# An antibody Fv against glutaredoxin

Target, glutaredoxin from Gammaproteobacteria: MKNIKVLGSGCANCRKTCQVIEEVAFDAGETIQLEKVDAIEEIARYGILRTPGVVMDGKVVHSGGVPEREKVAQWFAHH

Starting Fv, numbered sequentially along each chain: VH: QVQLVQSGAEVKKPGASVKVSCKAFGYKFLGYNIHWVRQAPGQGLEWVGWIFPLSGKTNYAQKFQGRVTMTRDTSISTAYMELSRLRSDDTAVYYCARLVGRKPGDNIWGQGTMVTVSS VL: DIQMTQSPSSVSASVGDRVTIACRASESIDDYLNWYQQRPGKAPQLLIYAASTLKSGVPSRFSGSGSGTDFTLTINSLQPEDFATYYCQQIESRSFTFGGGTKLEIK

A model of the two together, with the target as the first chain:
């Protein structure tokens, strides 16, 4: 199971990012736990400059804009 | 312009294997599952399995586990389904499809490949 | 794999009639249920997703309802083009199981 945090203020791009992640995880056969993080203090601790940010198992994998499906798919390809 | 094009009809004897191809056009092949669905003459739809092209990960219906193998060649945007130890009740039209997941989108169906298994 | 049971297997009806088709899942699938229409010689076409949401371009005489294990497709005021076979499909699990189908025939 992969633990994924989407960092942002709940804007449309943040919601779309969650949707893309859920869709790709489902298609790839991956089990995820997805958390939306909108607390400014917690977002700041990850050091991203632009939302939406995406953190996977503690590591920042994306910052700024809605990620493309192929980029998200690569997060699940292991290594 | 988005389409899936399958290989031609096959006639096989019981005990043989068949490999059907499905070439994708007009979309990002790596980012979407390819499903295989069959329909015997006069019968309902039966899901066979899917492949996720980027990783090559597969999921097969329990009925076909051990007899079906799904693969892909990402360099030519082509998916394959191989069914082994064929028997007469495997006679069906086999479709490849990009099916809607949990969010709405367009289903894309191949034209179907008739596989006939007869002695 | 989750089993999907459709009833009836066939129904005869007249233009203008109201028809209801049932679909039952062997375990809860929340609202992860699709309905398809298949006309003879053609690939299936999606009518309804998420149990009750009409796909764009589908006439409003089609409706879907249900959640969990029990679902229905209703066609109000049947038209000649509605005589086809209808399939439910669950997509809650990654094993996209179809129901056995319901053939709708003209009386």
């Amino acid at each position: 199971m992969k633990n994924i945090k989407v960092l942002g203020s709940g804007c449309a791009n943040c919601r779309k990012t969650c949707q893309v992640i859920e869709e790709v995880a489902f298609d790839a056969g991956e089990t995820i736990q997805l958390e939306k993080v909108d607390a400014i203090e917690e977002i700041a601790r990850y050091g991203i400059l632009r939302t939406p940010g995406v953190v996977m198992d503690g590591k920042v994998v994306h910052s700024g804009g809605v990620p493309e499906r192929e980029k998200v798919a690569q997060w699940f390809a292991h290594h | 312009q988005v389409q899936l094009v399958q290989s031609g009809a096959e006639v096989k004897k019981p005990g043989a294997s068949v490999k059907v191809s499905c070439k994708a056009f007009g979309y990002k092949f790596l980012g979407y599952n390819i499903h295989w669905v069959r329909q015997a003459p006069g019968q309902g739809l039966e899901w066979v399995g899917w492949i996720f092209p980027l990783s090559g990960k597969t999921n097969y219906a329990q009925k076909f586990q051990g007899r079906v193998t799904m693969t892909r060649d990402t360099s030519i945007s082509t998916a394959y389904m191989e069914l082994s130890r064929l028997r007469s009740d495997d006679t069906a039209v086999y479709y490849c499809a990009r099916l809607v997941g949990r969010k709405p989108g367009d289903n894309i169906w191949g034209q179907g490949t008739m596989v006939t298994v007869s002695s | 794999d989750i089993q999907m049971t459709q009833s009836p297997s066939s129904v005869s009806a007249s233009v203008g009639d109201r028809v209801t088709i049932a679909c039952r899942a062997s375990e809860s699938i929340d609202d992860y249920l699709n309905w398809y229409q298949q006309r003879p010689g053609k690939a299936p076409q999606l009518l309804i997703y998420a149990a009750s949401t009409l796909k764009s371009g589908v006439p409003s005489r089609f409706s879907g309802s249900g959640s969990g294990t029990d679902f229905t497709l209703t066609i109000n005021s049947l038209q000649p083009e509605d005589f086809a076979t209808y399939y439910c499909q669950q997509i809650e699990s990654r094993s996209f199981t179809f129901g056995g189908g319901t053939k709708l025939e003209i009386k």

All structures and binding outcomes here were predicted from modelled interfaces, not measured.

## The CDR3 loops near target Phe26

The first candidate changed light Ser93 to Trp and light Arg94 to Lys, and ranked far lower than the start. Ser93 had only grazed target Phe26, but Arg94 had hydrogen-bonded to the target backbone at Phe26 and Glu30 while resting against Phe26 and Gly29. No reliable pose emerged, and the effect of tryptophan's bulk could not be separated from the loss of arginine.

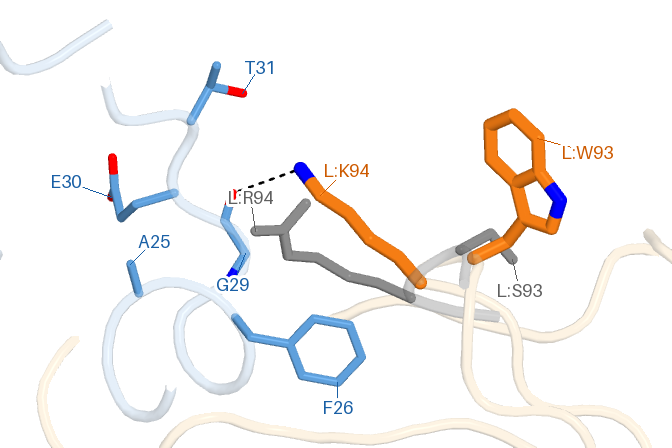
Light Ser93 to Trp and Arg94 to Lys near target Phe26, Gly29 and Glu30, with old side chains gray, new ones orange and target residues blue. In every panel, a dashed line is a polar contact in that particular model; the text follows the consensus of the predictions, so the two can differ.

Changing light Arg94 to Val alone was also expected to hurt. The pose was again uncertain, but valine cannot make side-chain hydrogen bonds and lysine has fewer donors than arginine, so both results suggested a need for arginine's broad guanidinium group.

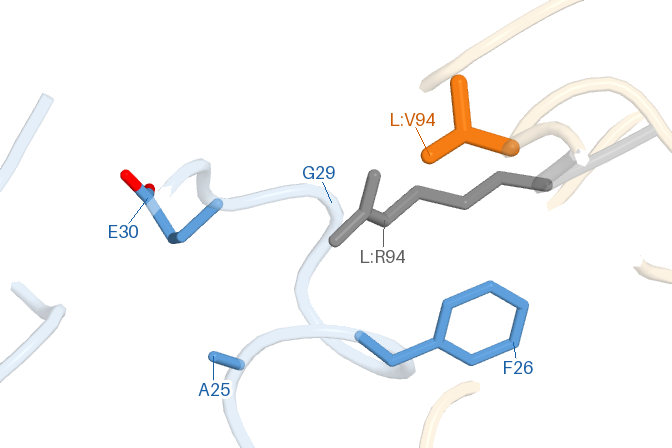
Light Arg94 to Val near target Phe26, Gly29 and Glu30.

Heavy Pro104 to Asn with light Glu92 to Arg came out ahead in the prediction and became the working design. Heavy Asn104 brushed target Glu23, whereas proline had made no lasting contact, and light position 92 stayed at the fringe of target Phe26. These faint contacts did not explain the gain. A freer loop or added positive charge near an acidic surface might have contributed, but neither change was tested alone.

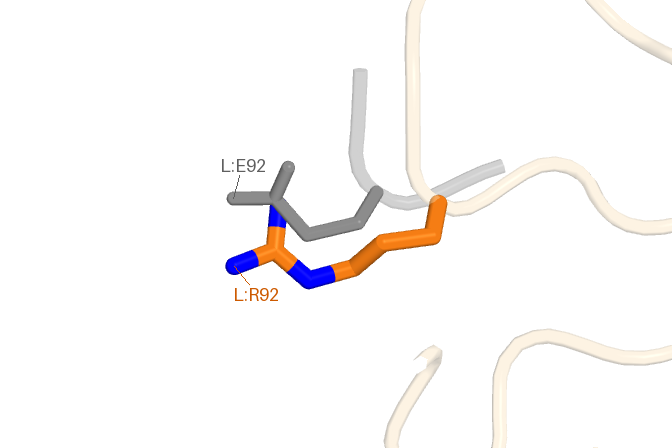
Light Glu92 to Arg, with no target residue close enough to be drawn.

## Heavy CDR1 and CDR2 against the target helices

With heavy Phe52 changed to Trp, the Fv was predicted to bind worse. This CDR2 phenylalanine had rested on target Ala28 and Ala73, and tryptophan kept both while reaching target Phe76 and Ala77. The wider contact brought no benefit, perhaps because the larger ring fitted less comfortably between the helices.

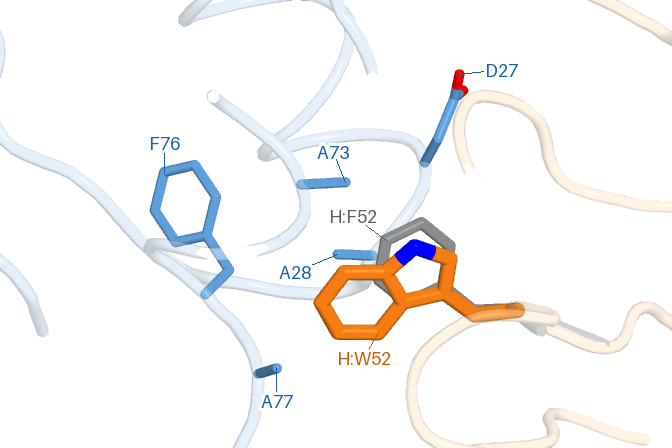
Heavy Phe52 to Trp among target Ala28, Ala73, Phe76 and Ala77.

Heavy Asn33 to Tyr, in CDR1, fell far behind in the prediction. Asparagine had lain against target Asp27 and hydrogen-bonded to its backbone. The tyrosine candidate could not be placed with confidence, though a long aromatic side chain plausibly could not reproduce such a close polar contact.

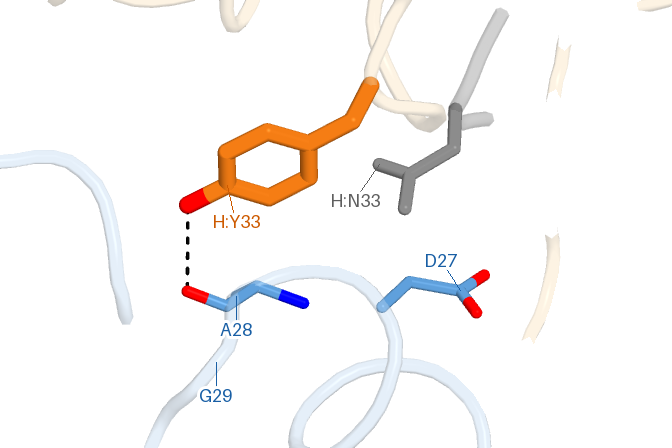
Heavy Asn33 to Tyr beside target Asp27, Ala28 and Gly29.

In the same loop, heavy Lys28 to Trp ranked higher and was carried forward. In the working design, lysine had leaned on target Glu70 alone, whereas tryptophan covered Glu70, Ala73 and Gln74. Its flat ring probably suited the helix surface left open by the small alanine. Nearby, heavy Tyr32 gained a hydrogen bond to target Glu70, while heavy Leu30 lost contact with that glutamate and heavy Phe52 with target Ala73.

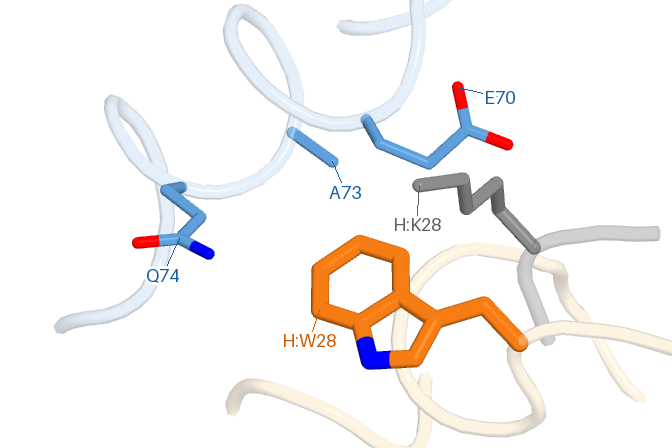
Heavy Lys28 to Trp beside target Glu70, Ala73 and Gln74.

## Around target Phe26 and Glu70

A candidate combining heavy Arg102 to Phe and heavy Lys103 to Arg was predicted to bind worse. Arg102 had packed against target Phe26, but phenylalanine only skimmed Glu22, Glu23 and Phe26. Heavy position 103 also lost its slight touch on target Glu23. A looser CDR3 seemed the likely cause, with either change possibly responsible.

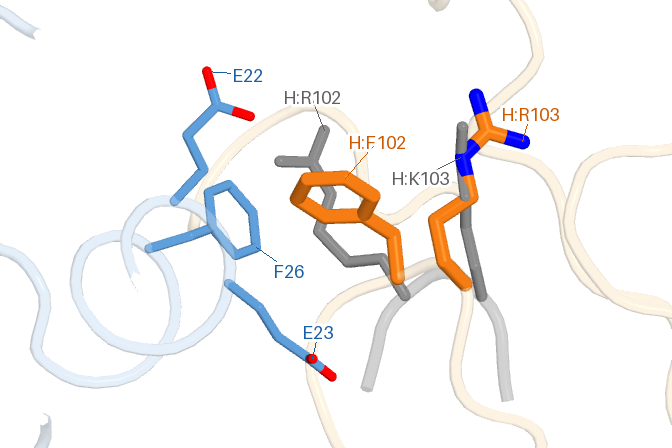
Heavy Arg102 to Phe and Lys103 to Arg near target Glu22, Glu23 and Phe26.

Heavy Trp28 to Arg together with heavy Tyr32 to Phe ranked lower. Arginine formed a salt bridge with target Glu70 but gave up Ala73 and Gln74. Phenylalanine still lay on target Arg69 but lacked the hydroxyl that had bonded to Glu70. Heavy Leu30 and Phe52 recovered their earlier contacts, yet these and the salt bridge apparently did not repay the losses.

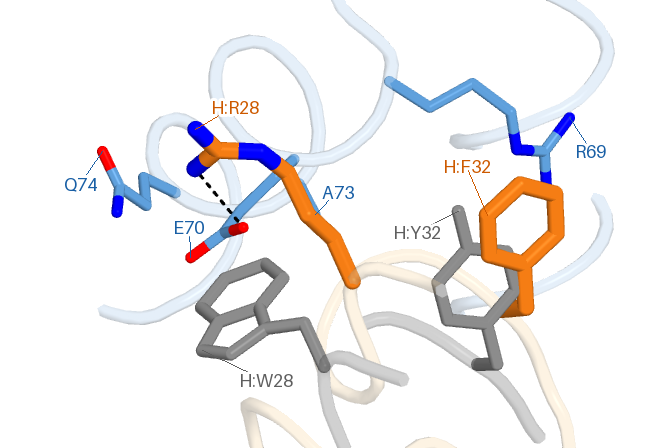
Heavy Trp28 to Arg and Tyr32 to Phe near target Arg69, Glu70, Ala73 and Gln74.

Light Ile91 to Ser was expected to help, and joined the working design. Both side chains merely grazed target Phe26. Elsewhere, light Arg94 gained a hydrogen bond to the backbone of target Ala25, and heavy Tyr32 lost its bond to target Glu70. The benefit may have been indirect, with the smaller residue letting light CDR3 settle against the target.

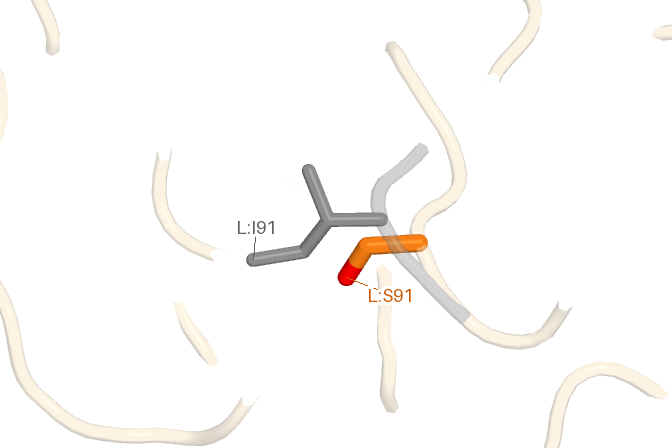
Light Ile91 to Ser, with no target residue near enough to be shown.

## Heavy CDR2 and the neighbouring loops

Changing both heavy Ser55 and heavy Arg102 to Val put the candidate far behind in the prediction. Val55 rested on target Ala77, which serine had scarcely reached, and Val102 kept arginine's contacts with target Glu23 and Phe26. The losses lay elsewhere: heavy Leu54 left target Gln74, heavy Lys57 lost its salt bridge to target Glu30, and light Arg94 lost its bond to target Ala25. Together the changes seemed to have shifted the wider interface.

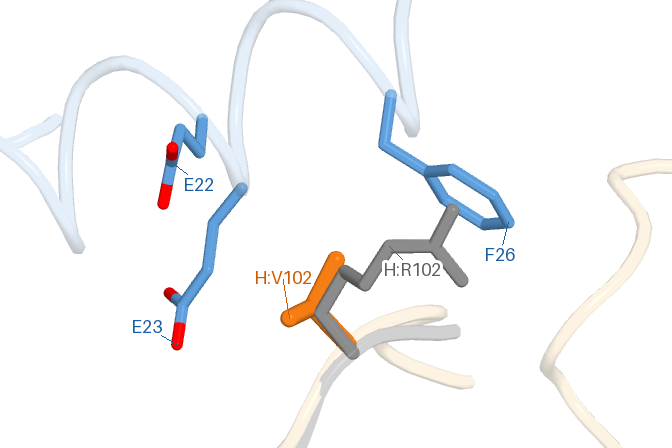
Heavy Arg102 to Val near target Glu22, Glu23 and Phe26.

Heavy Phe52 to Tyr with heavy Leu54 to Val was predicted to bind worse. Tyrosine retained target Asp27 and Ala28, reached Phe76 and hydrogen-bonded to the backbone of Ala73, while valine kept leucine's contacts. However, heavy Trp28 slipped off target Ala73 and light Arg94 lost its bond to target Ala25, so the local gains may have cost a better fit elsewhere.

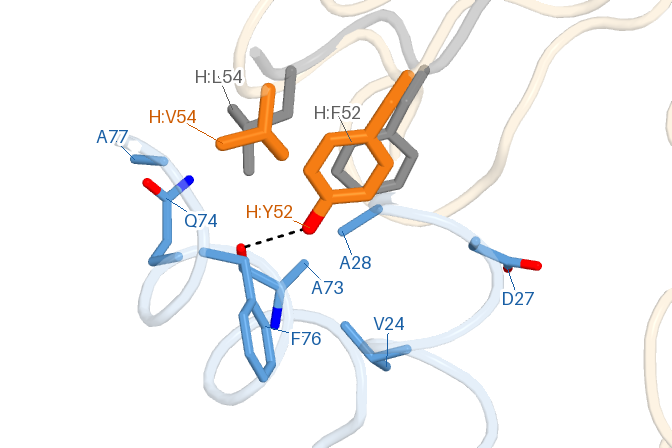
Heavy Phe52 to Tyr and Leu54 to Val among target Asp27, Ala28, Ala73, Gln74, Phe76 and Ala77.

On its own, heavy Leu54 to Val ranked about level, and leucine stayed. Leucine had touched target Ala73, Gln74 and Ala77, whereas valine here reached only Ala77. This tolerance suggested that the preceding loss came from the tyrosine or from the combination.

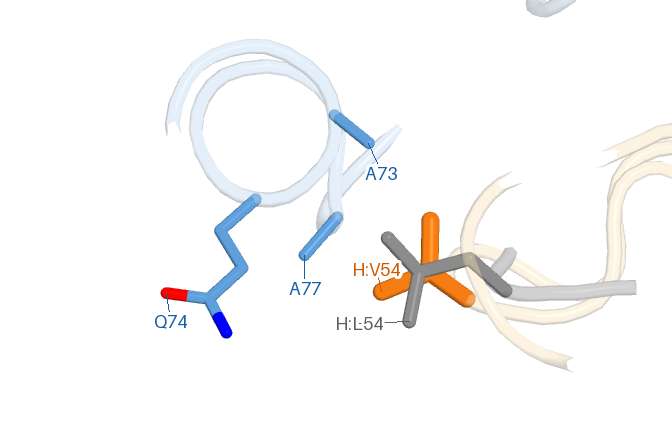
Heavy Leu54 to Val beside target Ala73, Gln74 and Ala77.

The pairing of heavy Trp50 to Gly and light Ser91 to Gly was expected to hurt greatly. Tryptophan had covered target Gly29, whose lack of a side chain lets a ring approach the backbone, and its replacement made no stable contact. Light position 91 still grazed target Phe26. The heavy Lys57 salt bridge and the bond from light Arg94 to target Ala25 also disappeared. Losing the ring was a plausible cause, although no candidate isolated it.

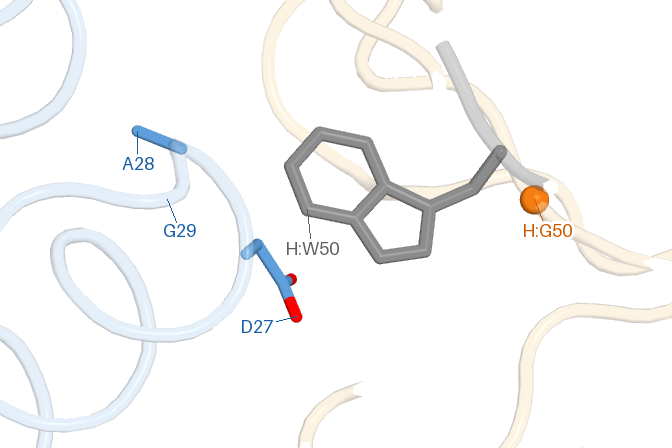
Heavy Trp50 to Gly beside target Asp27, Ala28 and Gly29.

Heavy Lys57 to Asp ranked far lower. Lysine had lain along target Gly29, bonded to its backbone and paired with Glu30. Aspartate found a hydrogen bond to target His78 but placed a negative charge near Glu30, probably turning attraction into repulsion.

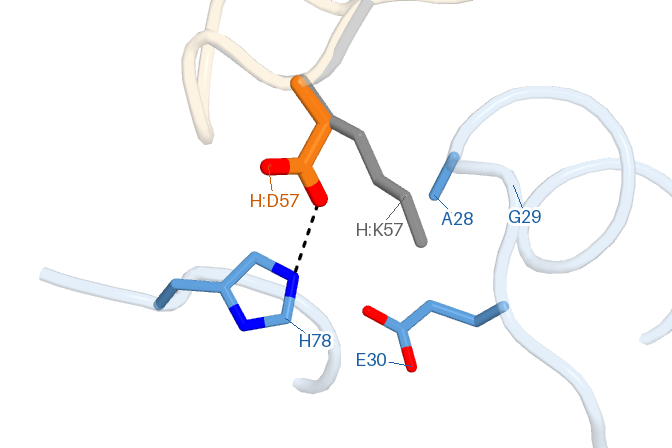
Heavy Lys57 to Asp near target Gly29, Glu30 and His78.

Changing heavy Ser55 to Asn left the prediction essentially unchanged, and serine was kept. Slight contacts with target Phe76 and Ala77 gave way to a hydrogen bond with the backbone of target Ala28. That bond may only have offset the cost of removing water from the amide.

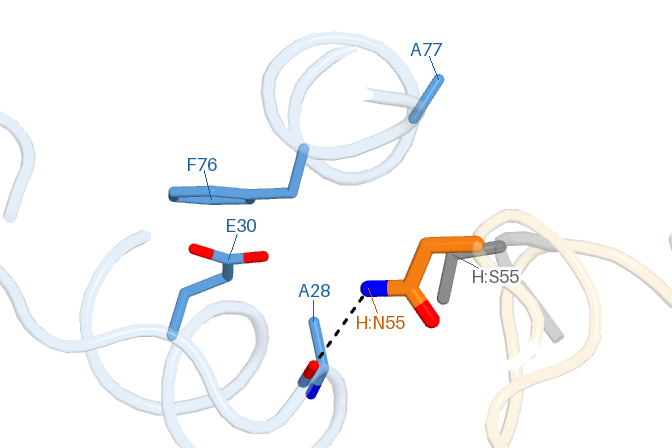
Heavy Ser55 to Asn near target Ala28, Phe76 and Ala77.

## Heavy CDR3 at target Glu23

Heavy Arg102 to Phe, made alone, came out behind in the prediction. Arginine had spanned target Glu23 and Phe26, whereas phenylalanine lay against Glu22 and Glu23. A nonpolar ring probably suited these acidic neighbours less well than a flexible, positive side chain.

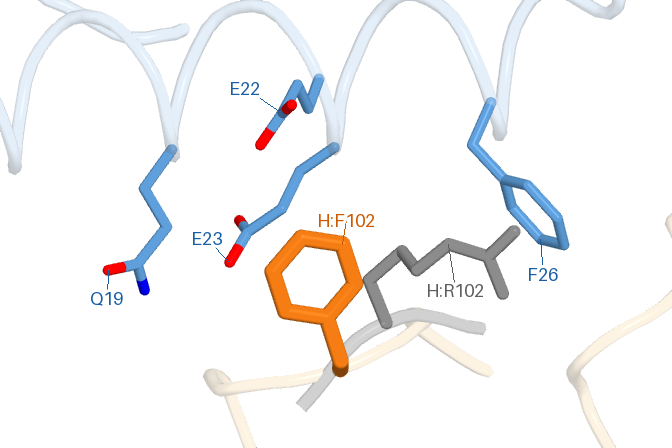
Heavy Arg102 to Phe near target Glu22, Glu23 and Phe26.

Heavy Arg102 to Ile was likewise predicted to bind worse. Isoleucine held neither target Glu23 nor Phe26, and light Arg94 lost its bond to target Ala25. As with valine and phenylalanine, the missing reach or charge offered a reasonable explanation.

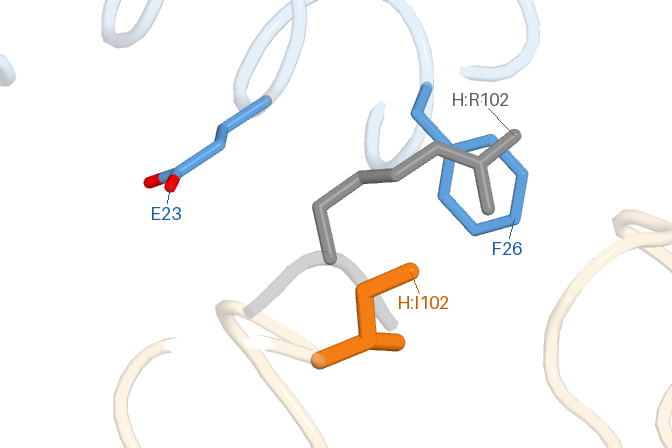
Heavy Arg102 to Ile near target Glu23 and Phe26.

## The interface as a whole

The best design carried heavy Lys28 to Trp, heavy Pro104 to Asn, light Ile91 to Ser and light Glu92 to Arg. It was predicted to bind far better than the start, with a confidently modelled interface.

Final sequence: VH: QVQLVQSGAEVKKPGASVKVSCKAFGYWFLGYNIHWVRQAPGQGLEWVGWIFPLSGKTNYAQKFQGRVTMTRDTSISTAYMELSRLRSDDTAVYYCARLVGRKNGDNIWGQGTMVTVSS VL: DIQMTQSPSSVSASVGDRVTIACRASESIDDYLNWYQQRPGKAPQLLIYAASTLKSGVPSRFSGSGSGTDFTLTINSLQPEDFATYYCQQSRSRSFTFGGGTKLEIK

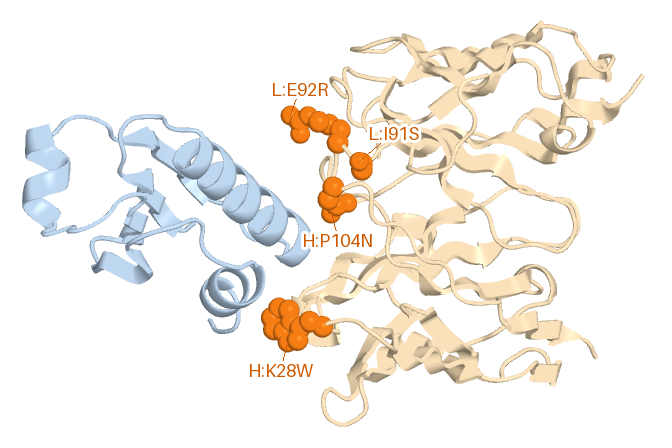
The final complex, with the target pale blue, the binder pale orange and side chains that differ from the start as orange spheres.

The predictions favored a binder that engaged the target backbone from Ala25 to Glu30. That meant arginine's hydrogen-bond donors at light 94, a compact amide at heavy 33, a long positive side chain at heavy 57 and probably a broad ring at heavy 50. Against the helices, they favored tryptophan at heavy 28, phenylalanine at heavy 52 and arginine at heavy 102. At the margin, serine was preferred to isoleucine at light 91, and heavy Asn104 and light Arg92 were favored as a pair. Heavy 54 and 55 tolerated conservative changes.

The predictions weighed against negative charge beside target Glu30, larger side chains at heavy 33 or 52, and nonpolar replacements for heavy Arg102 or light Arg94. An added contact was not enough to raise a candidate's rank, particularly when existing contacts were lost with it.